How can a small protein grip a surface that is oily in some places and densely charged in others? That is the problem posed by a helical site on the phosphate transport regulator from Pyrobaculum, where valines, leucines and aromatic rings lie among acidic and basic side chains. Every structure and binding effect here is computed rather than measured, so any of them may be mistaken.

Target sequence: MQRLRKVFSSGLDELKERIDSHLRLSQDSLRILQETIASRNLDKSAVDEAVRKITALEREGDEIVRDVVDRVAQGAVVPTVTNVVLVLLDNVDNILDMIYFAAKEIRRGRHLWTNDAIYSIVSAELKEMLDLVRTMLEYLQTMIKTNKAEDLRRYARIISSLEEEIDEIKENILDKVYALSLNAVEFNHIVSLIYTADKIADNIQDAAYHLATVVTSV

Starting minibinder, 70 residues: SREALEQPMSVAEAIIEFYERKIQRRERFDGFSDDDDDDARPPRPELEEYRERAEETLEQLRELYELFDQ

Co-folded model of the target and the binder:
């Protein structure tokens, strides 16, 4: 009995270490993304390089996903927590996917940033949303390393509060965008970036919820 | 026993669902820019292979489950 509980406890800890490694890829990708929005006039070569770096990090993320799923298939955790672990992994993987999507959207539409109305939103509101997302991600990484249920619940509430701030910024930007004289391509570009940032925050919040559920279930 | 197969079958089903969701995300994202994008993510065949392995495992478990039903 004690040996079996120790083996299952060690298996979950190893999966959490792999998931933390995946979150570090998202942190690195987010930092690169934030650097691309910090400069209005990055040349095409610099933007292409940022996208290549984020793409490589996403490929590393796919290797981690495979490793975690293989360990689950081999019985690394008891079957009753398998679904929660896989949903957590799906949320964590989607964070990196959305950062990758945002990077490609920036590359596709960066020429639109000559419009001051577009770059004003990018350099202020989008930047603020991504700064909040980075803070949320830092709390999620802290949660993956914490075993105390009261700390997990506290961090999850902080993450939810940050998500509410991001949602409010998103709603204010959408109101601004509808008041601007943007063409359809400009509108799609900025709305796509804003919704993508919101989706990153949603996935962090969902990951935090499932992480708290896994830890309190064992 | 027959009941002992239910949990491994449930795990295999969850893994299939996980890869199906990941494949669907890849399709939605990559459908507009795949062929000429130098920075495209790896082709889906690897993800489909992983899903197929889980499907094969589930099929084998279902065959054993049916044998115990006799």
């Amino acid at each position: 009995m004690q040996r079996l509980r120790k083996v299952f406890s060690s298996g979950l800890d190893e999966l959490k270490e792999r998931i933390d490694s995946h979150l570090r890829l998202s942190q690195d990708s987010l930092r690169i993304l934030q650097e691309t929005i910090a400069s209005r006039n990055l040349d095409k070569s610099a933007v292409d390089e940022a996208v290549r770096k984020i793409t490589a990090l996403e490929r590393e993320g796919d290797e981690i996903v495979r490793d975690v799923v293989d360990r689950v298939a081999q019985g690394a955790v008891v079957p009753t927590v398998t679904n929660v672990v896989l949903v957590l992994l799906d949320n964590v993987d989607n964070i990196l996917d959305m950062i990758y999507f945002a990077a490609k959207e920036i590359r596709r539409g960066r020429h639109l940033w000559t419009n001051d109305a577009i770059y004003s939103i990018v350099s202020a509101e989008l930047k603020e949303m991504l700064d909040l997302v980075r803070t949320m991600l830092e709390y999620l990484q802290t949660m993956i390393k914490t075993n105390k249920a009261e700390d997990l619940r506290r961090y999850a509430r902080i993450i939810s509060s940050l998500e509410e701030e991001i949602d409010e910024i998103k709603e204010n930007i959408l109101d601004k965008v509808y008041a601007l004289s943007l063409n359809a391509v400009e509108f799609n570009h900025i709305v796509s970036l804003i919704y993508t940032a919101d989706k990153i925050a949603d996935n962090i919040q969902d990951a935090a919820y499932h992480l708290a559920t896994v830890v309190t279930s064992v | 026993s027959r009941e002992a197969l239910e949990q491994p079958m449930s795990v295999a089903e969850a893994i299939i669902e996980f890869y199906e969701r990941k494949i669907q995300r890849r399709e939605r994202f990559d459908g507009f820019s795949d062929d000429d994008d130098d920075d495209a993510r790896p082709p889906r065949p690897e993800l489909e292979e992983y899903r197929e392995r889980a499907e094969e495992t589930l099929e084998q478990l279902r065959e054993l489950y049916e044998l115990f039903d006799q």

Each trial is compared with the working design, the best so far. Residues belong to the binder unless marked as the target's.

## Trial 1

Problem: With Gln7 to Glu, Tyr19 to Phe, Arg25 to Glu and Phe29 to Tyr, does the variant retain, exceed or fall short of the starting design's binding?

Solution: It is predicted to fall short. In helix 1, Arg25 forms salt bridges with target Asp90, Asp93 and Asp97, whereas Glu25 brings a like charge near target Asp90. The other substituted positions keep their partners. The charge reversal is the likeliest cause, though it is not tested alone.

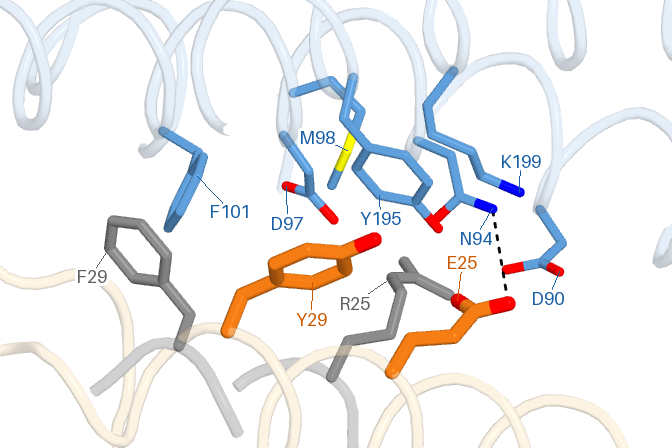
Arg25 to Glu and Phe29 to Tyr, with old side chains gray, new ones orange, and target residues including Asp90, Asp97 and Phe101 blue. In every panel, a dashed line is a polar contact in that particular model; only those that persist from model to model count as bonds in the text.

## Trial 2

Problem: Which label fits Ile15 to Leu, Asp37 to Ala, Asp39 to Thr and Arg41 to Asp: beneficial, detrimental or neutral?

Solution: Strongly detrimental, by prediction. In the working design's loop, Asp37 and Asp39 pair with target Arg107, and Arg41 with target Glu58 and Asp97. Removing or reversing these charges plausibly loosens the loop, but the variant cannot be placed reliably, so its contacts are unknown.

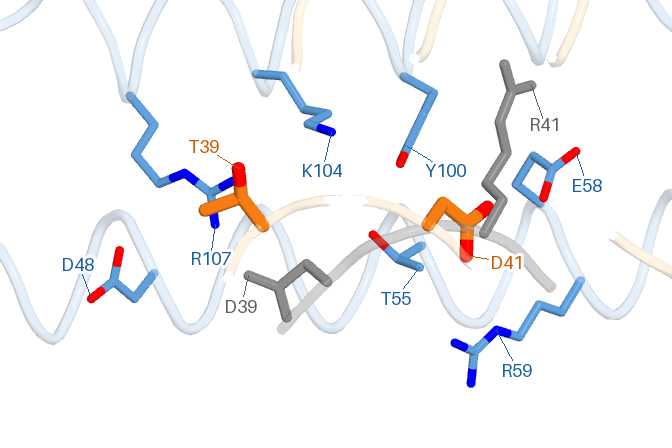
Asp39 to Thr and Arg41 to Asp, laid onto the earlier pose, near target Glu58 and Arg107.

## Trial 3

Problem: What do Phe18 to Lys, Arg26 to Ala and Pro42 to Asp do to complex formation?

Solution: It is predicted to be strongly disfavoured. Phe18, in helix 1, rests against target Val65, Val69, Leu86 and Leu89, where burying a charged lysine would probably be costly. Alanine also cannot replace Arg26's salt bridges to target Glu58 and Asp62. No dependable pose emerges, and the blame may be shared.

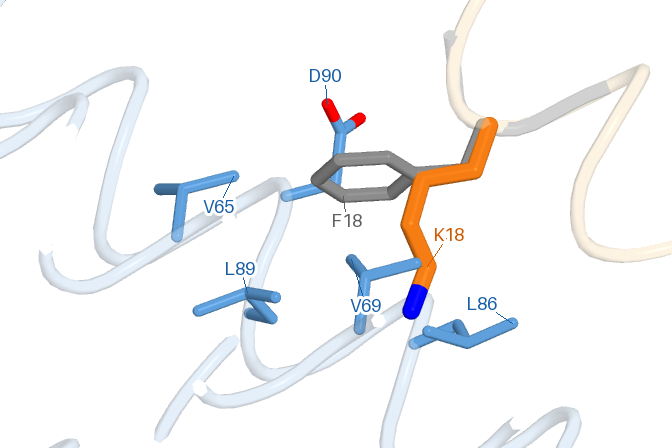
Phe18 to Lys, laid onto the earlier pose, among target Val65, Val69, Leu86 and Leu89.

## Trial 4

Problem: Does Ile15 to Glu match, exceed or fall short of the working design's binding?

Solution: Predicted binding falls far short. Ile15, in helix 1, meets target Val69 and Ala73. Glutamate keeps only the valine contact and approaches the like charge of target Asp70, suggesting that repulsion compounds poorer nonpolar packing.

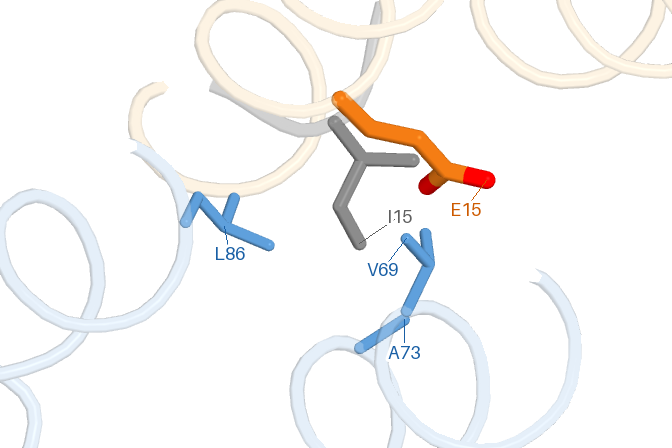
Ile15 to Glu beside target Val69, Ala73 and Leu86.

## Trial 5

Problem: Is Phe18 to Tyr beneficial, detrimental or neutral?

Solution: It is computed to be strongly detrimental. The ring keeps most of its neighbours but loses target Leu86. That modest change hardly explains so large a loss; perhaps the added hydroxyl sheds water without finding a hydrogen-bond partner in this oily patch.

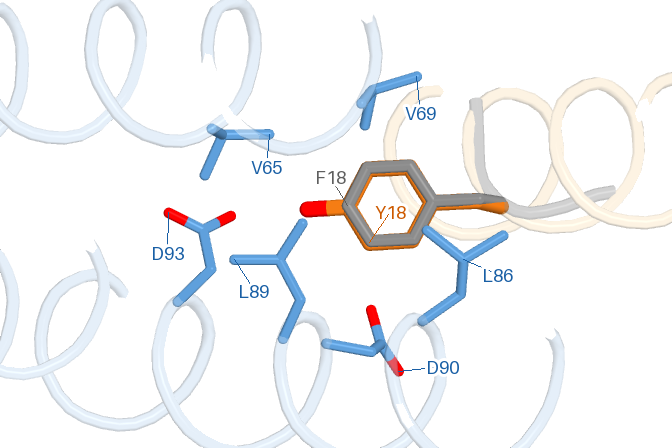
Phe18 to Tyr among target Val65, Val69, Leu86 and Leu89.

## Trial 6

Problem: How does complex formation respond to Phe18 to Met, Arg25 to Tyr and Phe29 to Ile?

Solution: It is predicted to be heavily disfavoured. The variant gives up Phe18's flat ring, Arg25's charge beside the target's aspartates, and Phe29's aromatic contact with target Phe101. Any of these could matter, and no trustworthy pose shows what replaces them.

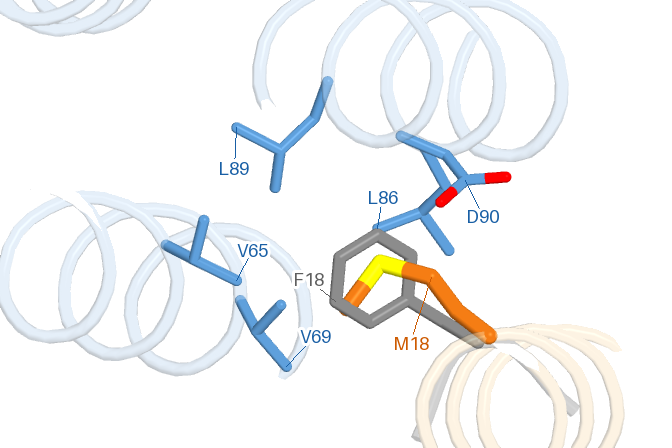
Phe18 to Met with target Val65, Val69, Leu86 and Leu89.

## Trial 7

Problem: With Gln7 to Gly, Ala14 to Asn and Phe29 to Arg, does binding equal, exceed or trail the working design's?

Solution: It is predicted to exceed it, and all three substitutions are carried forward. Arg29 trades packing against target Phe101 for salt bridges to target Glu58 and Asp97 and contact with target Tyr100. Asn14 settles against target Asn83, which alanine only grazes, while Gly7 nearly leaves target Pro79. Better charge pairing and reach may both contribute.

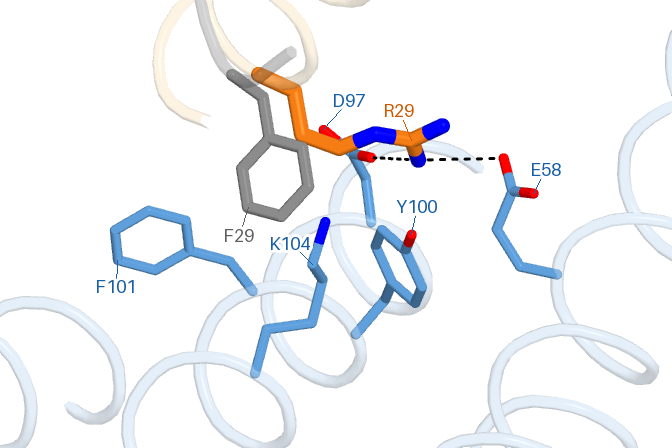
Phe29 to Arg near target Glu58, Asp97, Tyr100 and Phe101.

## Trial 8

Problem: Would you call Tyr19 to Gln beneficial, detrimental or neutral?

Solution: Detrimental, in the prediction. Tyr19, in helix 1, lies against target Val69, which glutamine scarcely reaches. A broad ring probably covers this nonpolar side chain better than a flexible amide does.

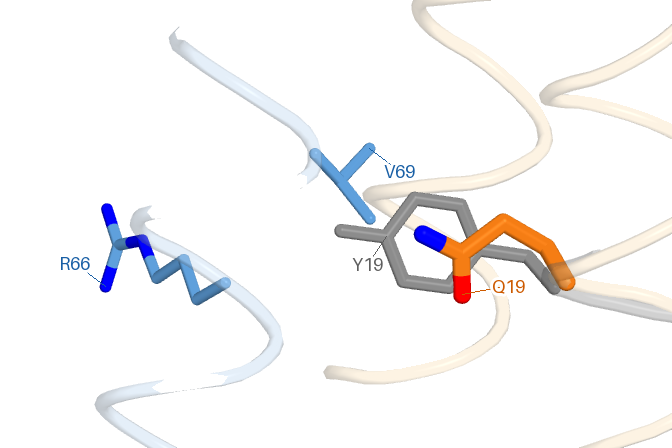
Tyr19 to Gln beside target Arg66 and Val69.

## Trial 9

Problem: What happens to complex formation with Val11 to Tyr, Arg29 to Gly, Phe32 to Trp and Arg53 to Leu?

Solution: It is predicted to be strongly disfavoured. Val11 fits among target Val72, Pro79 and Thr82, where tyrosine may be too bulky. Glycine removes Arg29's charge and may weaken helix 1. With no reliable pose, both explanations remain conjecture.

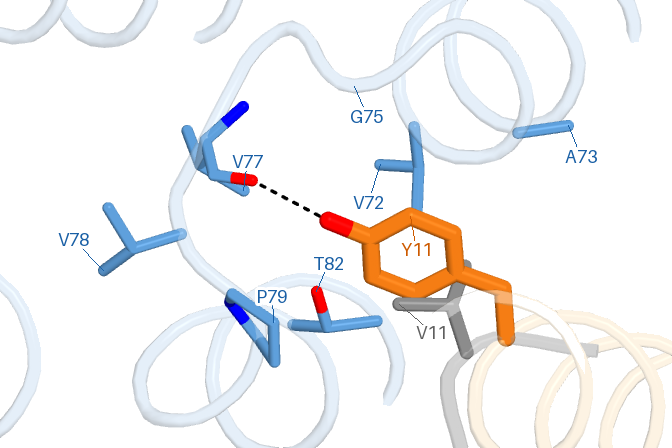
Val11 to Tyr near target Val72, Pro79 and Thr82.

## Trial 10

Problem: Does Arg41 to Lys retain, exceed or fall short of the working design's binding?

Solution: It roughly retains the predicted binding and is not adopted. In this working design, the loop's Arg41 only brushes target Arg59, and lysine likewise skims target Thr55 and Tyr100. There seems little here for a swap of positive side chains to disturb.

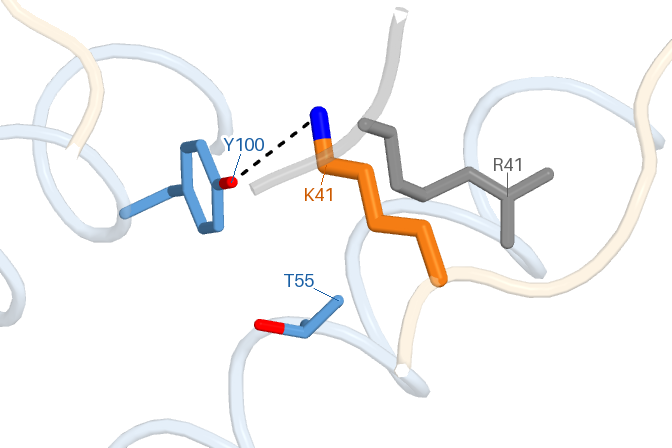
Arg41 to Lys near target Thr55 and Tyr100, with the old binder laid onto the new pose.

## Trial 11

Problem: Are Asn14 to Gln, Ile15 to Met and Arg26 to Tyr together beneficial, detrimental or neutral?

Solution: They are predicted to be very detrimental. Longer side chains may fit poorly where Asn14 meets target Asn83 and Ile15 meets target Val69 and Ala73. Tyrosine also lacks Arg26's charge for target Glu58 and Asp62. The variant's placement is too uncertain to separate these possibilities.

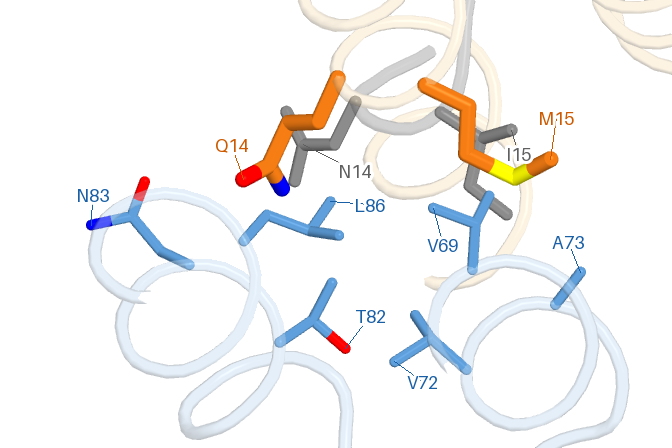
Asn14 to Gln and Ile15 to Met near target Val69, Ala73 and Asn83.

## Trial 12

Problem: How do Pro8 to Phe, Arg41 to Leu and Tyr50 to Arg affect complex formation?

Solution: They are predicted to leave it about unchanged and are not kept. Arg50, in helix 2, gains a salt bridge to target Asp62 but puts positive charge against target Arg66, tyrosine's packing partner. Meanwhile Arg26 loses its salt bridges, Leu41 contacts target Glu58, and position 8 stays unengaged. Gains and losses may cancel.

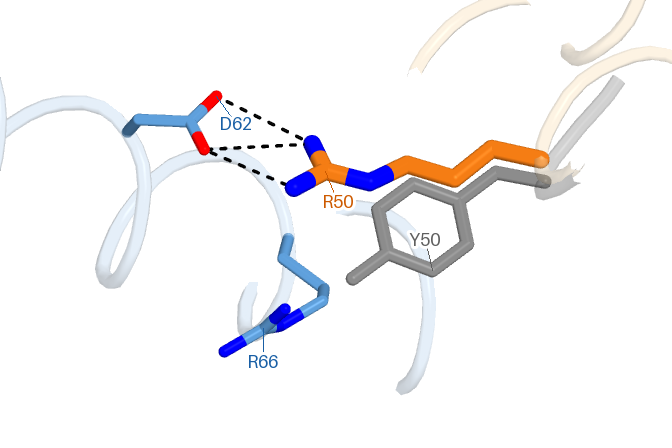
Tyr50 to Arg beside target Asp62 and Arg66.

## Trial 13

Problem: With Arg21 to Thr, does binding match, exceed or trail the working design's?

Solution: Predicted binding roughly matches it, and Arg21 stays. Threonine loses the salt bridge from this helix 1 position to target Asp90. That pairing appears dispensable, perhaps because Arg25 also serves the same aspartate.

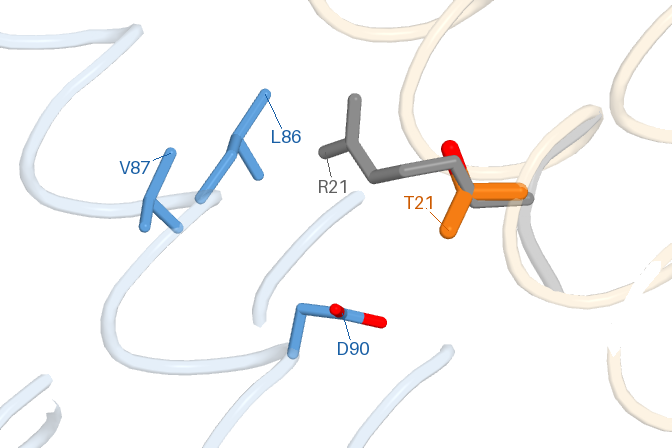
Arg21 to Thr near target Leu86, Val87 and Asp90.

## Trial 14

Problem: Which label suits Ser10 to Leu, Phe32 to Tyr, Ser33 to Phe and Arg62 to Glu: beneficial, detrimental or neutral?

Solution: Beneficial, by prediction, and all four enter the working design. Near the end of helix 1, Phe32 hardly meets the target, but Tyr32 lies against target Phe101 and hydrogen-bonds to target Glu105 and Asn188. Phe33 exchanges serine's hydrogen bond to target Lys104 for packing across target Phe101, Lys104, Glu105 and Arg108. Leu10 and Glu62 make little or no contact, so the rings are the likeliest contributors, though neither is tested alone.

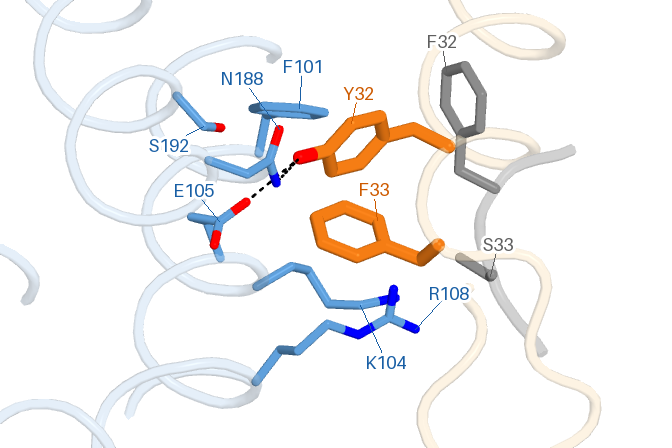
Ser33 to Phe and Phe32 to Tyr with target Phe101, Glu105, Arg108 and Asn188.

## Trial 15

Problem: What do Lys22 to Phe, Arg41 to Lys and Arg44 to Ile mean for complex formation?

Solution: It is predicted to be disfavoured. Phe22 touches target Val65 and Asp93 but lacks lysine's salt bridges to target Asp62 and Asp93. Arg41 now pairs with target Glu58 and Asp97, and Arg44 with target Asp62; their replacements keep neither pairing. Leaving these acids less well partnered probably outweighs the new packing.

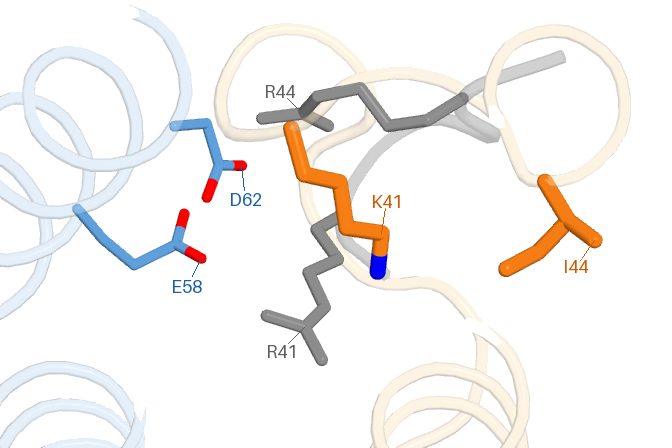
Arg41 to Lys and Arg44 to Ile near target Glu58 and Asp62, with the old binder laid onto the new pose.

## Trial 16

Problem: Does Asp34 to Gly retain, exceed or fall short of the working design's binding?

Solution: It is predicted to exceed it, and Gly34 is kept. Neither residue makes lasting contact with the target, so contacts do not explain the gain. Glycine may ease the turn from helix 1 into the loop.

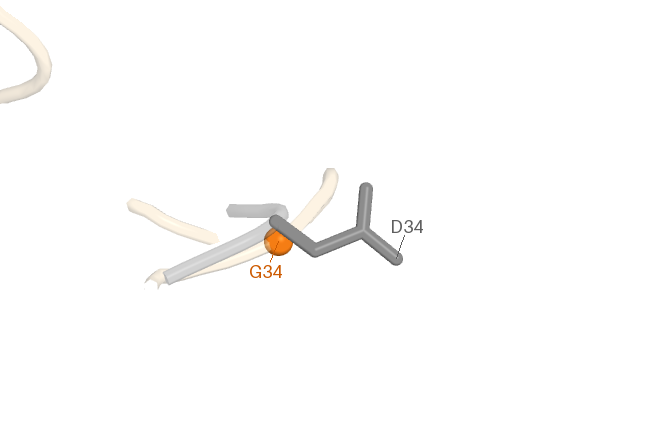
Asp34 to Gly, with no target residue close enough to draw.

## What the target wants

The best design combines the substitutions of trials 7, 14 and 16, and its predicted binding is far better than the starting design's.

Final sequence: SREALEGPMLVAENIIEFYERKIQRRERRDGYFGDDDDDARPPRPELEEYRERAEETLEQLEELYELFDQ

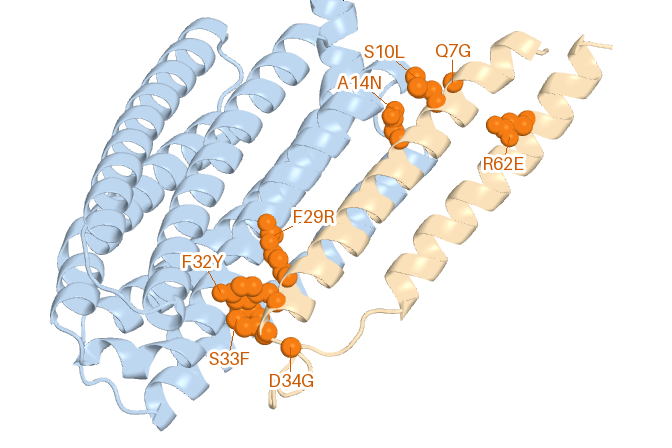
The final complex, with the target pale blue, the binder pale orange, and side chains that differ from the start as orange spheres.

The predictions favour a helix whose chemistry changes along its length. It offers nonpolar Val11, Ile15 and Phe18, with the ring of Tyr19, to the patch around target Val69. Next come positive Lys22, Arg25, Arg26 and Arg29 for the target's acidic band, and then aromatic Tyr32 and Phe33 beside target Phe101. In the loop, glycine is favoured over aspartate at 34, Asp37 and Asp39 meet the target's basic residues, and Arg41 meets its acids.

The clearest things to avoid, each predicted to weaken binding on its own, are a glutamate at 15, a hydroxyl on the ring at 18, and an amide replacing the ring at 19. Grouped substitutions also argue against stripping positive charge from opposite the acidic band, although Arg21 suggests that not every salt bridge is needed.